Biochemist: Which surface of the target does this antibody Fv cover?

Structural biologist: It covers a patch of strands and loops on a DUF4926 domain-containing protein from Cyanophyceae, where exposed aromatic and other hydrophobic side chains lie alongside acidic ones. All structures and binding effects here are computed predictions, not experimental measurements.

Biochemist: Here is the target sequence: MNDIKLHDIVALTENMKIPQFMTYKEIILPRGQVGTVVENYEQGKAFEVEFANKNGQTYALISLELEKLMLLHTD

And here is the starting Fv: VH: QVQLVQSGAEVKKPGASVKVSCKGSGYTFTDFYMHWVRQAPGQRLEWIGEIDPEDGETKYNQKFKGRVTLTVDISASTAYMELSSLRSEDTAVYYCARNERQVPIAIWGQGTLVTVSS VL: DVVMTQSPLSLPVTPGEPASISCRSSQSLKYEGLNQSLNWYLQKPGQSPQLLIYGAFKRASGVPDRFSGSGSGTDFTLKISRVEAEDVGVYYCMQYYETPFTFGQGTKVEIK

In silico complex, binder last:
């Protein structure tokens, strides 16, 4: 069902308080925020997800359980 | 490859100042925060502060506030740490260290020994 | 300031045997998800510290898979599944949840 793999496009299923990339300040990523899977852990049960702005600049890079992600199909 | 190369060892008297340099190469200097960390003999590592090389914004460990100044020279890809009013307990190896992506203090310079003695 | 406490402070090891180092923080280092602001470093004799583990469990590039990190919140462990001679040195944990960033006392690992 949720067969998320490296390089998949995903969305957050809930709001998340996480450290901002490079600054350590707490930010909130909203439910529905779109990111890209850049690493997998625990045999596909957890992932590293990159969130980048329109210029391709990473503003968050966070570790998330499978249950916090929704796979997006982009044709 | 990414390298941080620091200036050579210093011997100072109490009350003097020292300025340690850290030249970054193999990457875009302004893309990554630079940190400074010291290690006195037989002591734990101690964070001094950080600087954003893009705008020069700094954050200091309160322990050193008023005595430490972090600066950068973007054109030379070099960060500087100046420590004033030196005391014998400031004798330590001083390291610069760069972030790697979201990870602070990931890539380290070779260290600079600063000795403060009468 | 967040206080980081390591144990043991000295760890004599026999090559080929496992080793385990504990790090405890005075407050939680955990963000939501699996995000924890805890790094492990090794300082080999005569060298600068080098990053081994970041985010409590993620191996840095080039670090052998015999090194692993675990733990959550306030209690963290670095494990070496089979100690090798080049693993001697002092191991430090560091928190970066808030400034000032703070290090543990170090754990000296040496061949007995």
């Amino acid at each position: 069902m949720n067969d998320i793999k490296l390089h998949d496009i995903v969305a957050l299923t809930e709001n998340m308080k996480i450290p901002q990339f490079m600054t350590y300040k707490e930010i909130i990523l909203p439910r529905g925020q779109v990111g890209t899977v850049v690493e997998n852990y625990e045999q596909g049960k957890a992932f590293e997800v990159e969130f980048a702005n329109k210029n391709g600049q990473t503003y968050a890079l966070i570790s998330l359980e499978l249950e916090k992600l929704m796979l997006l199909h982009t044709d | 490859q990414v390298q941080l190369v620091q200036s050579g060892a210093e011997v100072k008297k109490p009350g003097a100042s020292v300025k340690v340099s850290c030249k970054g190469s193999g990457y875009t200097f302004t893309d990554f925060y630079m940190h400074w960390v010291r290690q006195a003999p037989g002591q734990r590592l101690e964070w001094i502060g950080e600087i954003d090389p893009e705008d020069g914004e700094t954050k200091y460990n309160q322990k050193f506030k008023g005595r430490v100044t972090l600066t950068v020279d973007i054109s030379a890809s070099t960060a500087y740490m100046e420590l004033s009013s030196l005391r014998s307990e400031d004798t330590a190896v001083y390291y610069c260290a760069r972030n790697e992506r979201q990870v602070p203090i990931a890539i380290w310079g070779q260290g600079t020994l600063v000795t403060v003695s009468s | 300031d967040v206080v980081m406490t390591q144990s043991p402070l000295s760890l004599p090891v026999t090559p080929g045997e496992p080793a385990s180092i504990s790090c405890r923080s005075s407050q939680s280092l955990k963000y939501e998800g699996l995000n924890q602001s805890l790094n492990w470093y090794l300082q080999k004799p005569g060298q600068s510290p080098q990053l081994l583990i970041y985010g409590a469990f993620k191996r840095a590039s080039g670090v052998p898979d015999r090194f692993s990190g675990s733990g959550s919140g306030t209690d963290f462990t670095l494990k070496i599944s089979r100690v090798e001679a080049e693993d001697v040195g002092v191991y430090y944990c560091m928190q970066y949840y808030e400034t000032p960033f703070t290090f543990g006392q170090g754990t000296k690992v040496e061949i007995k």

How do they meet?

Structural biologist: Binder residues carry HC or LC for the heavy or light chain, and unprefixed residues are the target's; numbering is sequential along each chain. CDR-L1 makes backbone hydrogen bonds with Lys17 and Ser63, and CDR-L2 meets Tyr41 and Glu48. The heavy chain mainly covers Phe21, Met22 and Tyr24.

Biochemist: What does HC V103S/P104M do in CDR-H3?

Structural biologist: It comes out ahead in the prediction and becomes the baseline. HC Met104 lies against Met22 and Thr23, whereas the proline lies against Tyr24; neither residue at HC 103 has a steady contact. HC Gln102 leaves Phe21, but HC Arg101 gains a salt bridge with Glu50 and a hydrogen bond to Thr58, and LC Thr99 reaches Tyr24. The loop may settle differently, though neither substitution can take sole credit.

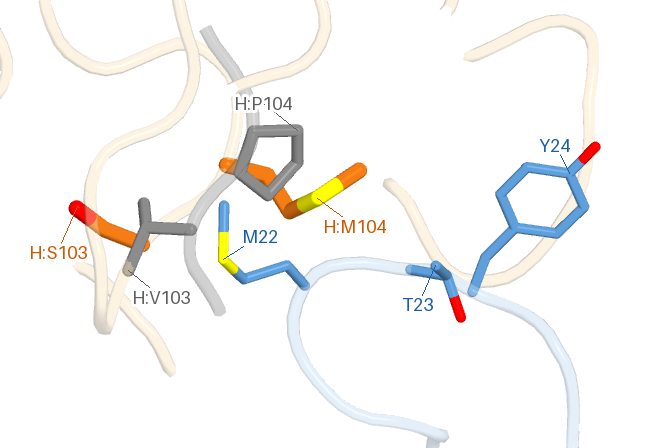
HC V103S/P104M near Met22, Thr23 and Tyr24, with old side chains gray, new ones orange and target residues blue. Here and below, any dashes link polar atoms that lie close in one sampled model; a bond that most other predictions lack is treated as absent in the text.

Biochemist: How about LC F57S, in CDR-L2?

Structural biologist: That is expected to hurt badly. LC Phe57 rests on Tyr41, and with serine the complex has no reliable placement. A small polar group probably cannot replace the packing between aromatic rings.

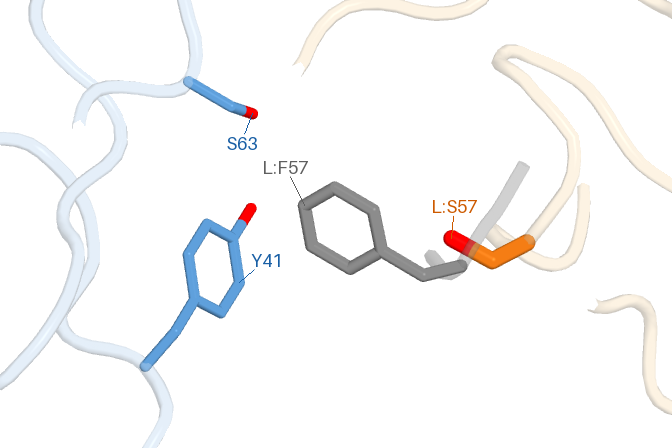
LC F57S beside target Tyr41 and Ser63.

Biochemist: And HC R101G, in CDR-H3?

Structural biologist: It falls far behind in the prediction. HC Arg101 combines packing against Phe21 with its polar links to Glu50 and Thr58. Glycine has no side chain for either job and may loosen the loop, which could explain why the variant's pose is uncertain.

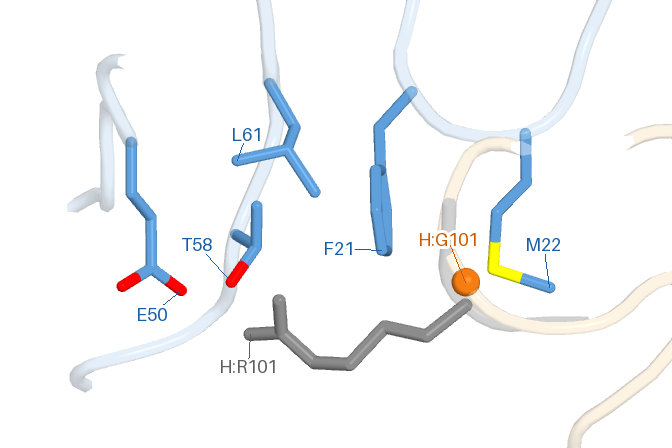
HC R101G laid onto the baseline pose, near target Phe21, Glu50 and Thr58.

Biochemist: What happens with LC L34G, in CDR-L1?

Structural biologist: The prediction puts it far behind. LC Leu34 pairs its backbone with that of Ser63 and sits against Ser63 and Glu65. Glycine could in principle keep the hydrogen bond, yet no dependable arrangement emerges, suggesting that the side chain helps hold the backbone in place.

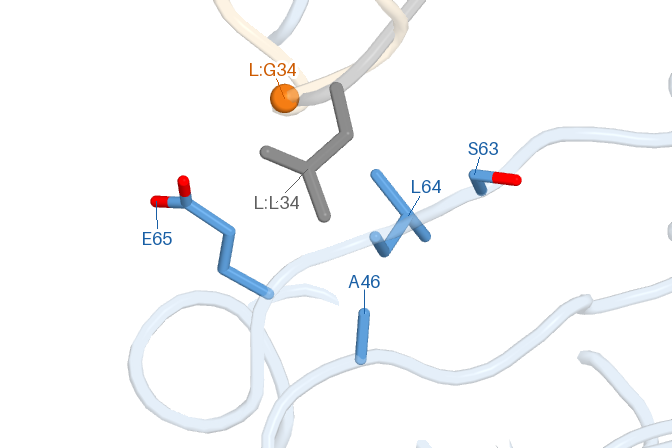
LC L34G beside target Ser63, Leu64 and Glu65.

Biochemist: What about HC R101E with LC E32D/F101Y?

Structural biologist: Together they are expected to help, and all three enter the baseline. HC Glu101 keeps the Phe21 contact but loses Glu50 and Thr58. In CDR-L1, LC Asp32 behaves like the glutamate, touching Met16 and Lys17 and hydrogen bonding to the Lys17 backbone. In CDR-L3, LC Tyr101 lacks the phenylalanine's steady contact with Tyr24. That target residue also loses LC Tyr31 and LC Thr99, while gaining LC Tyr96 and HC Met104, which leaves Met22. These exchanges don't readily explain the gain.

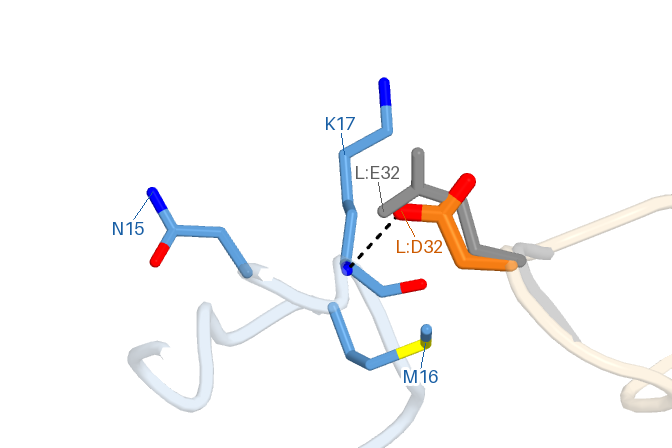
LC E32D beside target Asn15, Met16 and Lys17.

Biochemist: How does HC S103N with LC K58A fare?

Structural biologist: It comes out far behind in the prediction, without a trustworthy pose. In the baseline, the HC Ser103 backbone hydrogen bonds to Tyr24, while LC Lys58 in CDR-L2 lies along Tyr41, forms a salt bridge with Glu48 and hydrogen bonds to Ser63. Alanine lacks that reach and charge, a plausible cause, although the asparagine may contribute.

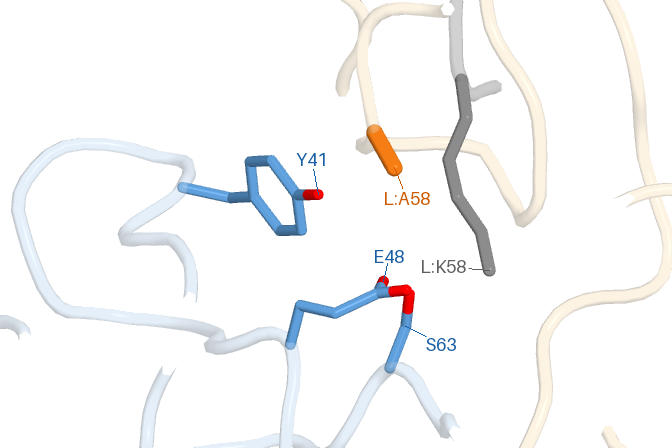
LC K58A among target Tyr41, Glu48 and Ser63.

Biochemist: And LC L34Q/F57Y?

Structural biologist: This pair is expected to hurt greatly, and its contacts cannot be assigned. Both substitutions add polarity at packing sites: LC Leu34 against Ser63, Leu64 and Glu65, and LC Phe57 against Tyr41. Burying an amide or hydroxyl without a partner may be costly, but either change could be responsible.

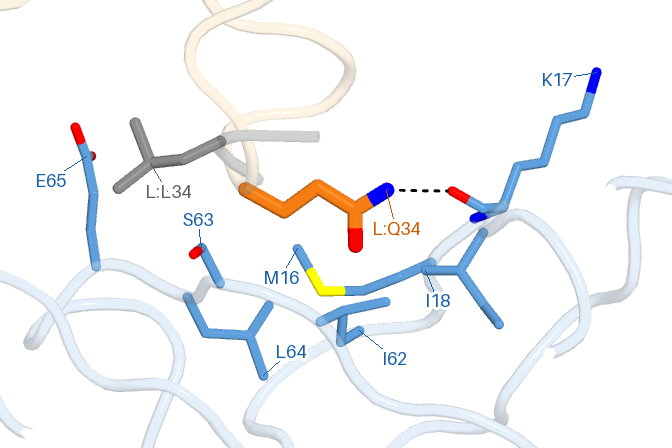
LC L34Q near target Ile62, Ser63, Leu64 and Glu65.

Biochemist: What does LC D32E do alone?

Structural biologist: It drops far behind in the prediction. The aspartate's contacts with Met16 and Lys17 give way to an unresolved complex. The shorter acid seems to suit this baseline, but glutamate makes the same contacts in the starting design, so contacts alone don't explain so large an effect.

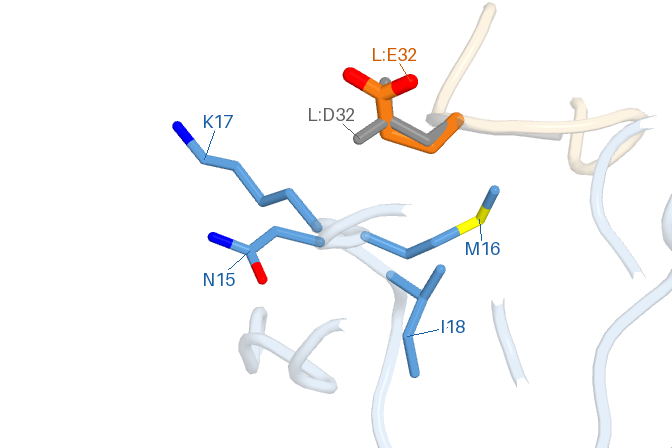
LC D32E beside target Met16, Lys17 and Ile18.

Biochemist: Where does HC E101G land?

Structural biologist: Far behind the baseline in the prediction. HC Glu101 leans on Phe21, whereas glycine only grazes Phe21, Met22 and Tyr24. With no salt bridge to lose here, the result suggests that packing or backbone restraint at this position matters in itself.

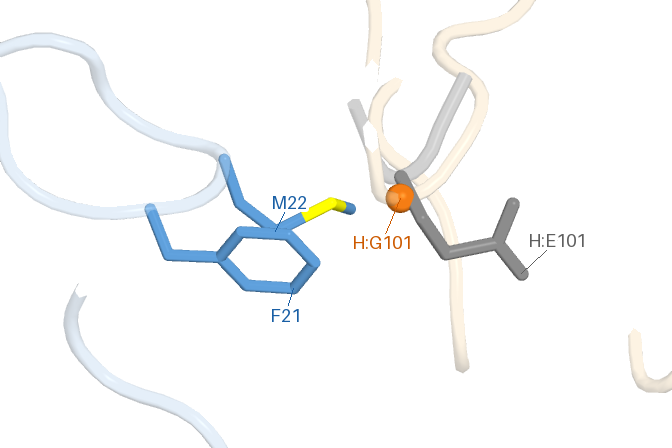
HC E101G beside target Phe21 and Met22.

Biochemist: And HC E101R?

Structural biologist: Arginine comes out ahead in the prediction and is carried forward. It keeps the Phe21 contact and restores the Glu50 salt bridge and Thr58 hydrogen bond, while HC Gln102 gains a hydrogen bond to Glu39. A positive charge presumably suits this acidic neighborhood. It also implies that the earlier triple substitution owes its gain to its LC changes.

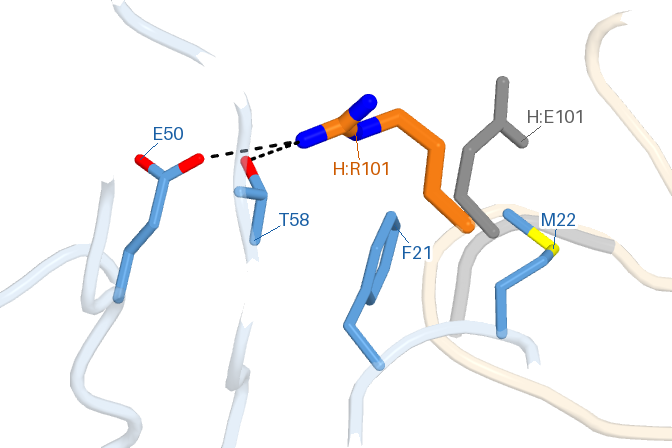
HC E101R near target Phe21, Glu50 and Thr58.

Biochemist: What of HC R101G with LC Y31L?

Structural biologist: The combination is expected to hurt severely, and the Fv finds no clear seat. Besides removing the arginine side chain, it replaces LC Tyr31, which spreads from CDR-L1 across Lys17, Ile18, Pro19 and Glu26. Leucine offers less surface, but the glycine is damaging by itself in other variants, so the leucine's share is unknown.

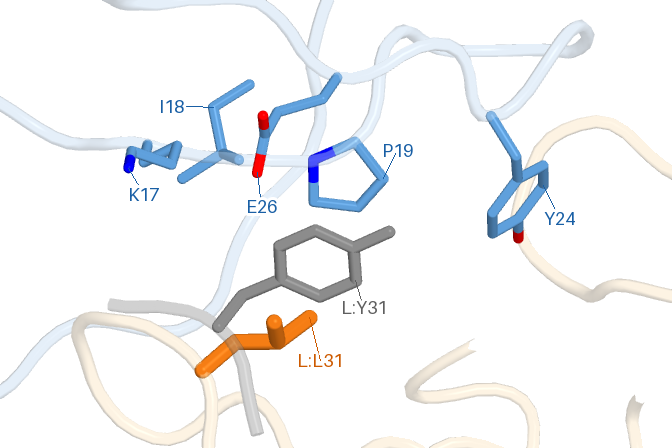
LC Y31L near target Lys17, Ile18, Pro19 and Glu26.

Biochemist: Suppose those positions take HC R101K and LC Y31R.

Structural biologist: That variant also trails by a wide margin in the prediction, with its geometry unsettled. Lysine keeps the charge but lacks the branched guanidinium group that may let HC Arg101 engage Glu50 and Thr58 together. At LC 31, a flexible cation replaces a ring next to Lys17. The two effects can't be separated.

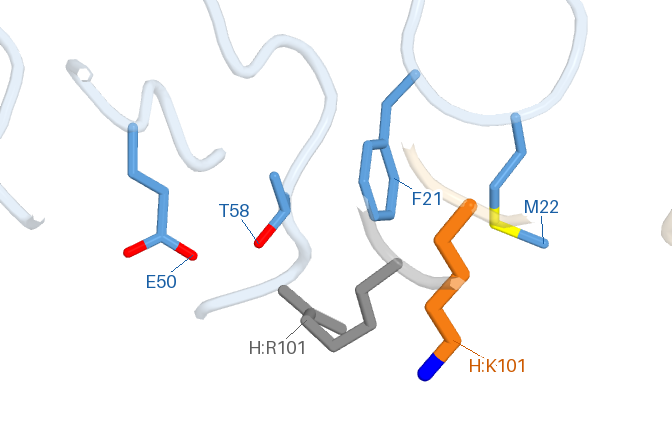
HC R101K near target Phe21, Glu50 and Thr58.

Biochemist: How about HC F32T/R101S with LC Y97K?

Structural biologist: It comes out far behind in the prediction. In CDR-H1, HC Thr32 keeps the phenylalanine's contact with Met22. In CDR-L3, LC Tyr97 merely brushes Glu26, and the lysine has no steady partner. HC Ser101 still touches Phe21 but loses Glu50 and Thr58, and HC Gln102 loses Glu39. Those polar losses are a likely cause, apparently not offset by new hydrogen bonds from the HC Ser103 and HC Met104 backbones to Tyr24.

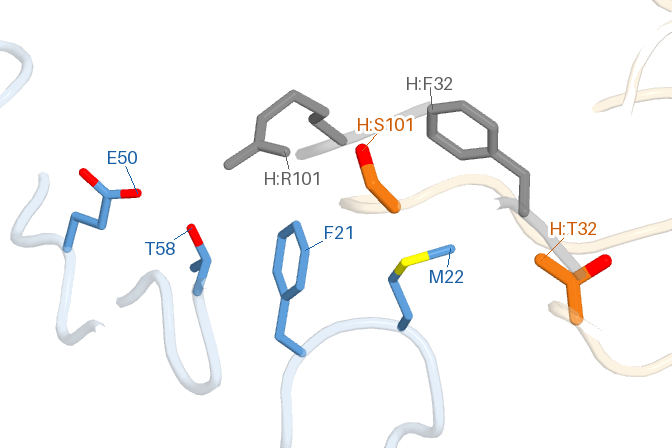
HC F32T/R101S near target Phe21, Met22, Glu50 and Thr58.

Biochemist: And HC N99S with LC Y31V/D32E?

Structural biologist: These are expected to hurt a great deal, leaving no credible pose. HC Asn99 in CDR-H3 only skims Met22 and Tyr24, so suspicion falls more on CDR-L1. Valine is unlikely to cover Ile18 and Pro19 as the tyrosine does, and LC D32E is unfavorable alone in an earlier baseline.

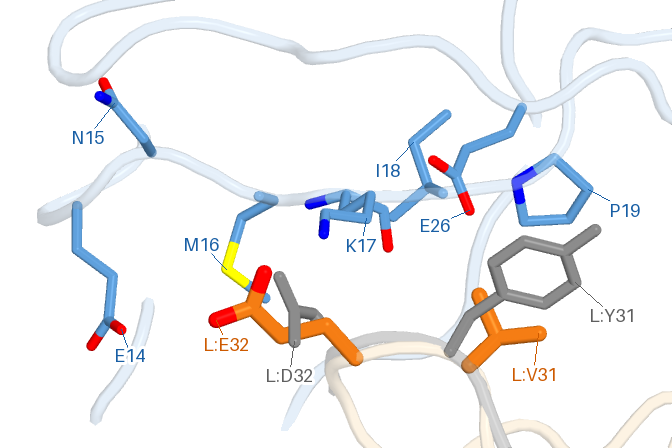
LC Y31V/D32E laid onto the baseline pose, near target Met16, Lys17, Ile18 and Pro19.

Biochemist: What does LC D32Y give?

Structural biologist: A variant far behind in the prediction, whose contacts can't be read reliably. LC Asp32 fits against Met16 and hydrogen bonds to the Lys17 backbone. A bulky ring may disrupt that close approach; together with the glutamate result, this points to a preference for a short side chain.

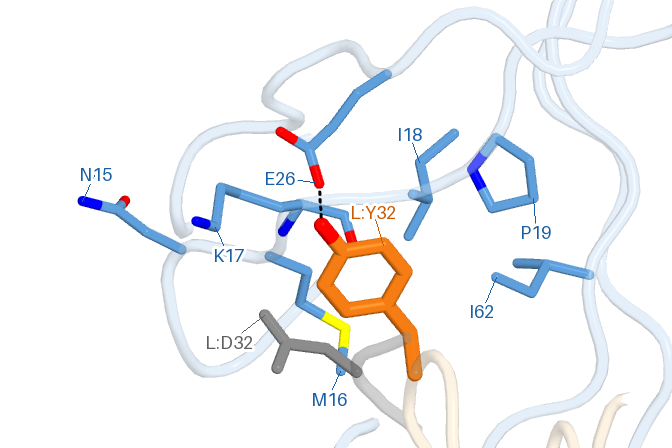
LC D32Y near target Met16, Lys17 and Ile18.

Biochemist: What about HC M104P?

Structural biologist: It is expected to help, and it joins the baseline. Proline contacts Tyr24 just as methionine now does, but neighbors gain packing: HC Tyr33 with Thr23, HC Asn99 with Met22, and HC Gln102 with Glu48. Proline's restricted backbone may hold CDR-H3 in a favorable shape. Methionine's arrival in a successful pair therefore doesn't show that it is beneficial itself.

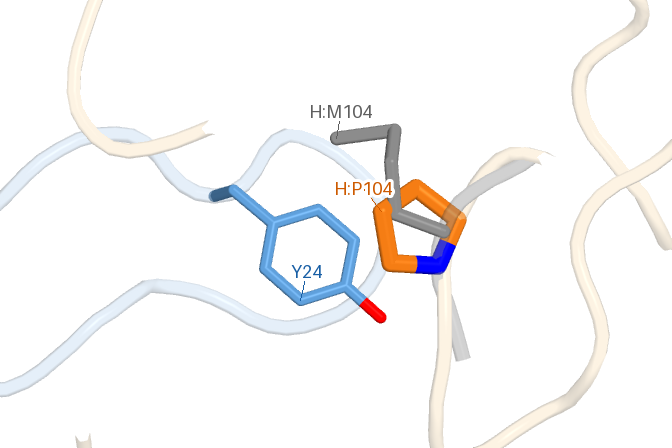
HC M104P beside target Tyr24.

Biochemist: How does LC N35Y/E98Q compare?

Structural biologist: The prediction places it far behind. LC Asn35 in CDR-L1 nestles against Pro19, Ile62 and Ser63 and hydrogen bonds to the Ser63 backbone; tyrosine retains only Pro19. Farther off, HC Arg101 loses Thr58, and Met22 trades HC Tyr33 and HC Asn99 for HC Phe32. LC 98 in CDR-L3 has no steady contact either way, so losing the compact amide at LC 35 is the likelier cause.

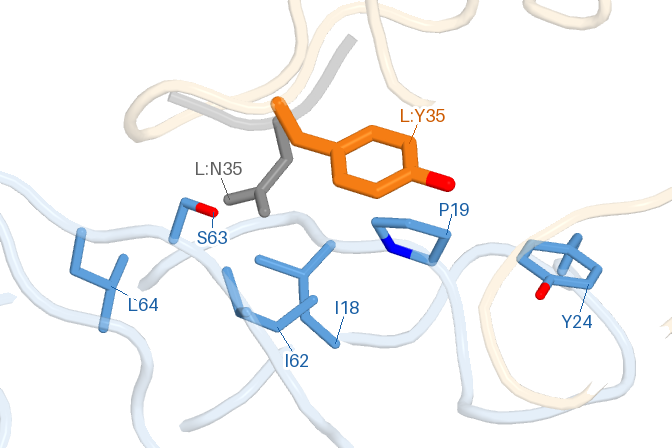
LC N35Y near target Pro19, Ile62 and Ser63.

Biochemist: And LC D32Y/L34I?

Structural biologist: It is expected to hurt heavily, and no convincing complex forms in the model. The original residues pair their backbones with Lys17 and Ser63, respectively. Isoleucine's branching near the backbone might disturb the latter pairing, but the tyrosine alone could account for the result.

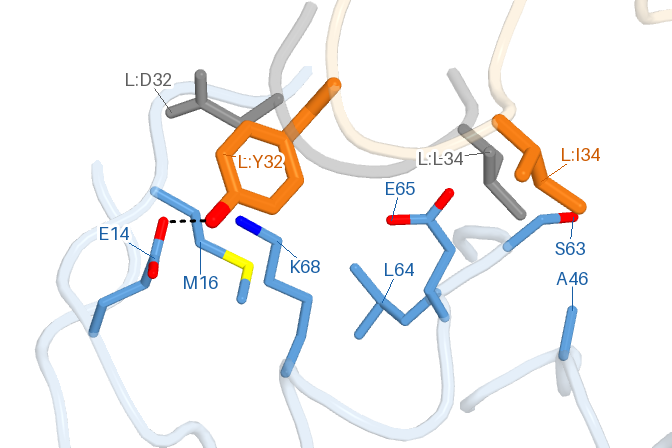
LC D32Y/L34I near target Met16, Ser63, Leu64 and Glu65.

Biochemist: Which design stands highest overall?

Structural biologist: The baseline reached with HC M104P, which comes out far ahead of the start in the prediction and has a confidently modelled interface. With HC Arg101 and HC Pro104 restored, its net substitutions are HC V103S and LC E32D/F101Y.

Its sequence is: VH: QVQLVQSGAEVKKPGASVKVSCKGSGYTFTDFYMHWVRQAPGQRLEWIGEIDPEDGETKYNQKFKGRVTLTVDISASTAYMELSSLRSEDTAVYYCARNERQSPIAIWGQGTLVTVSS VL: DVVMTQSPLSLPVTPGEPASISCRSSQSLKYDGLNQSLNWYLQKPGQSPQLLIYGAFKRASGVPDRFSGSGSGTDFTLKISRVEAEDVGVYYCMQYYETPYTFGQGTKVEIK

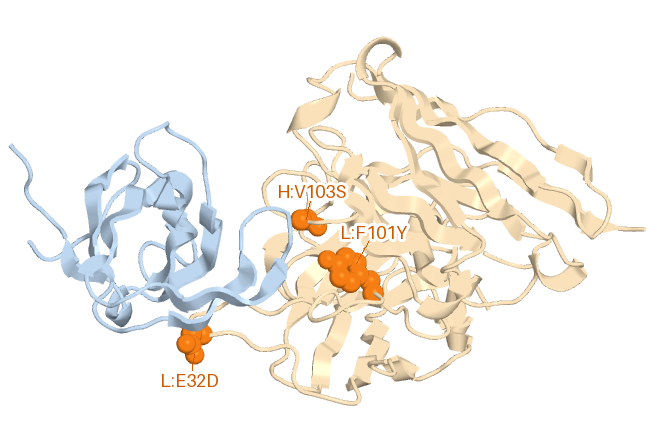
The whole final complex, with the target pale blue, the binder pale orange and side chains that differ from the start as orange spheres.

Biochemist: So what does this target want from a binder?

Structural biologist: The predictions favor a CDR-L1 fitted closely to the target's strands: short LC Asp32 at the Lys17 backbone, and hydrophobic LC Leu34 and compact, polar LC Asn35 at Ser63, with aromatic LC Tyr31 over Ile18 and Pro19. In CDR-L2 they favor a positive LC Lys58 facing Glu48, and retaining LC Phe57, although its Tyr41 contact is not among the final model's steady ones. Support for LC Tyr31, LC Asn35 and LC Lys58 comes only from contacts and combined substitutions.

In CDR-H3 they favor HC Arg101, long enough to lie against Phe21 and able to bond with Glu50 and Thr58, and a rigid HC Pro104 against Tyr24, which the HC Ser103 backbone also engages. They disfavor cutting packing side chains down to glycine or serine, giving up the arginine beside Glu50, and putting larger residues where CDR-L1 meets the target's backbone.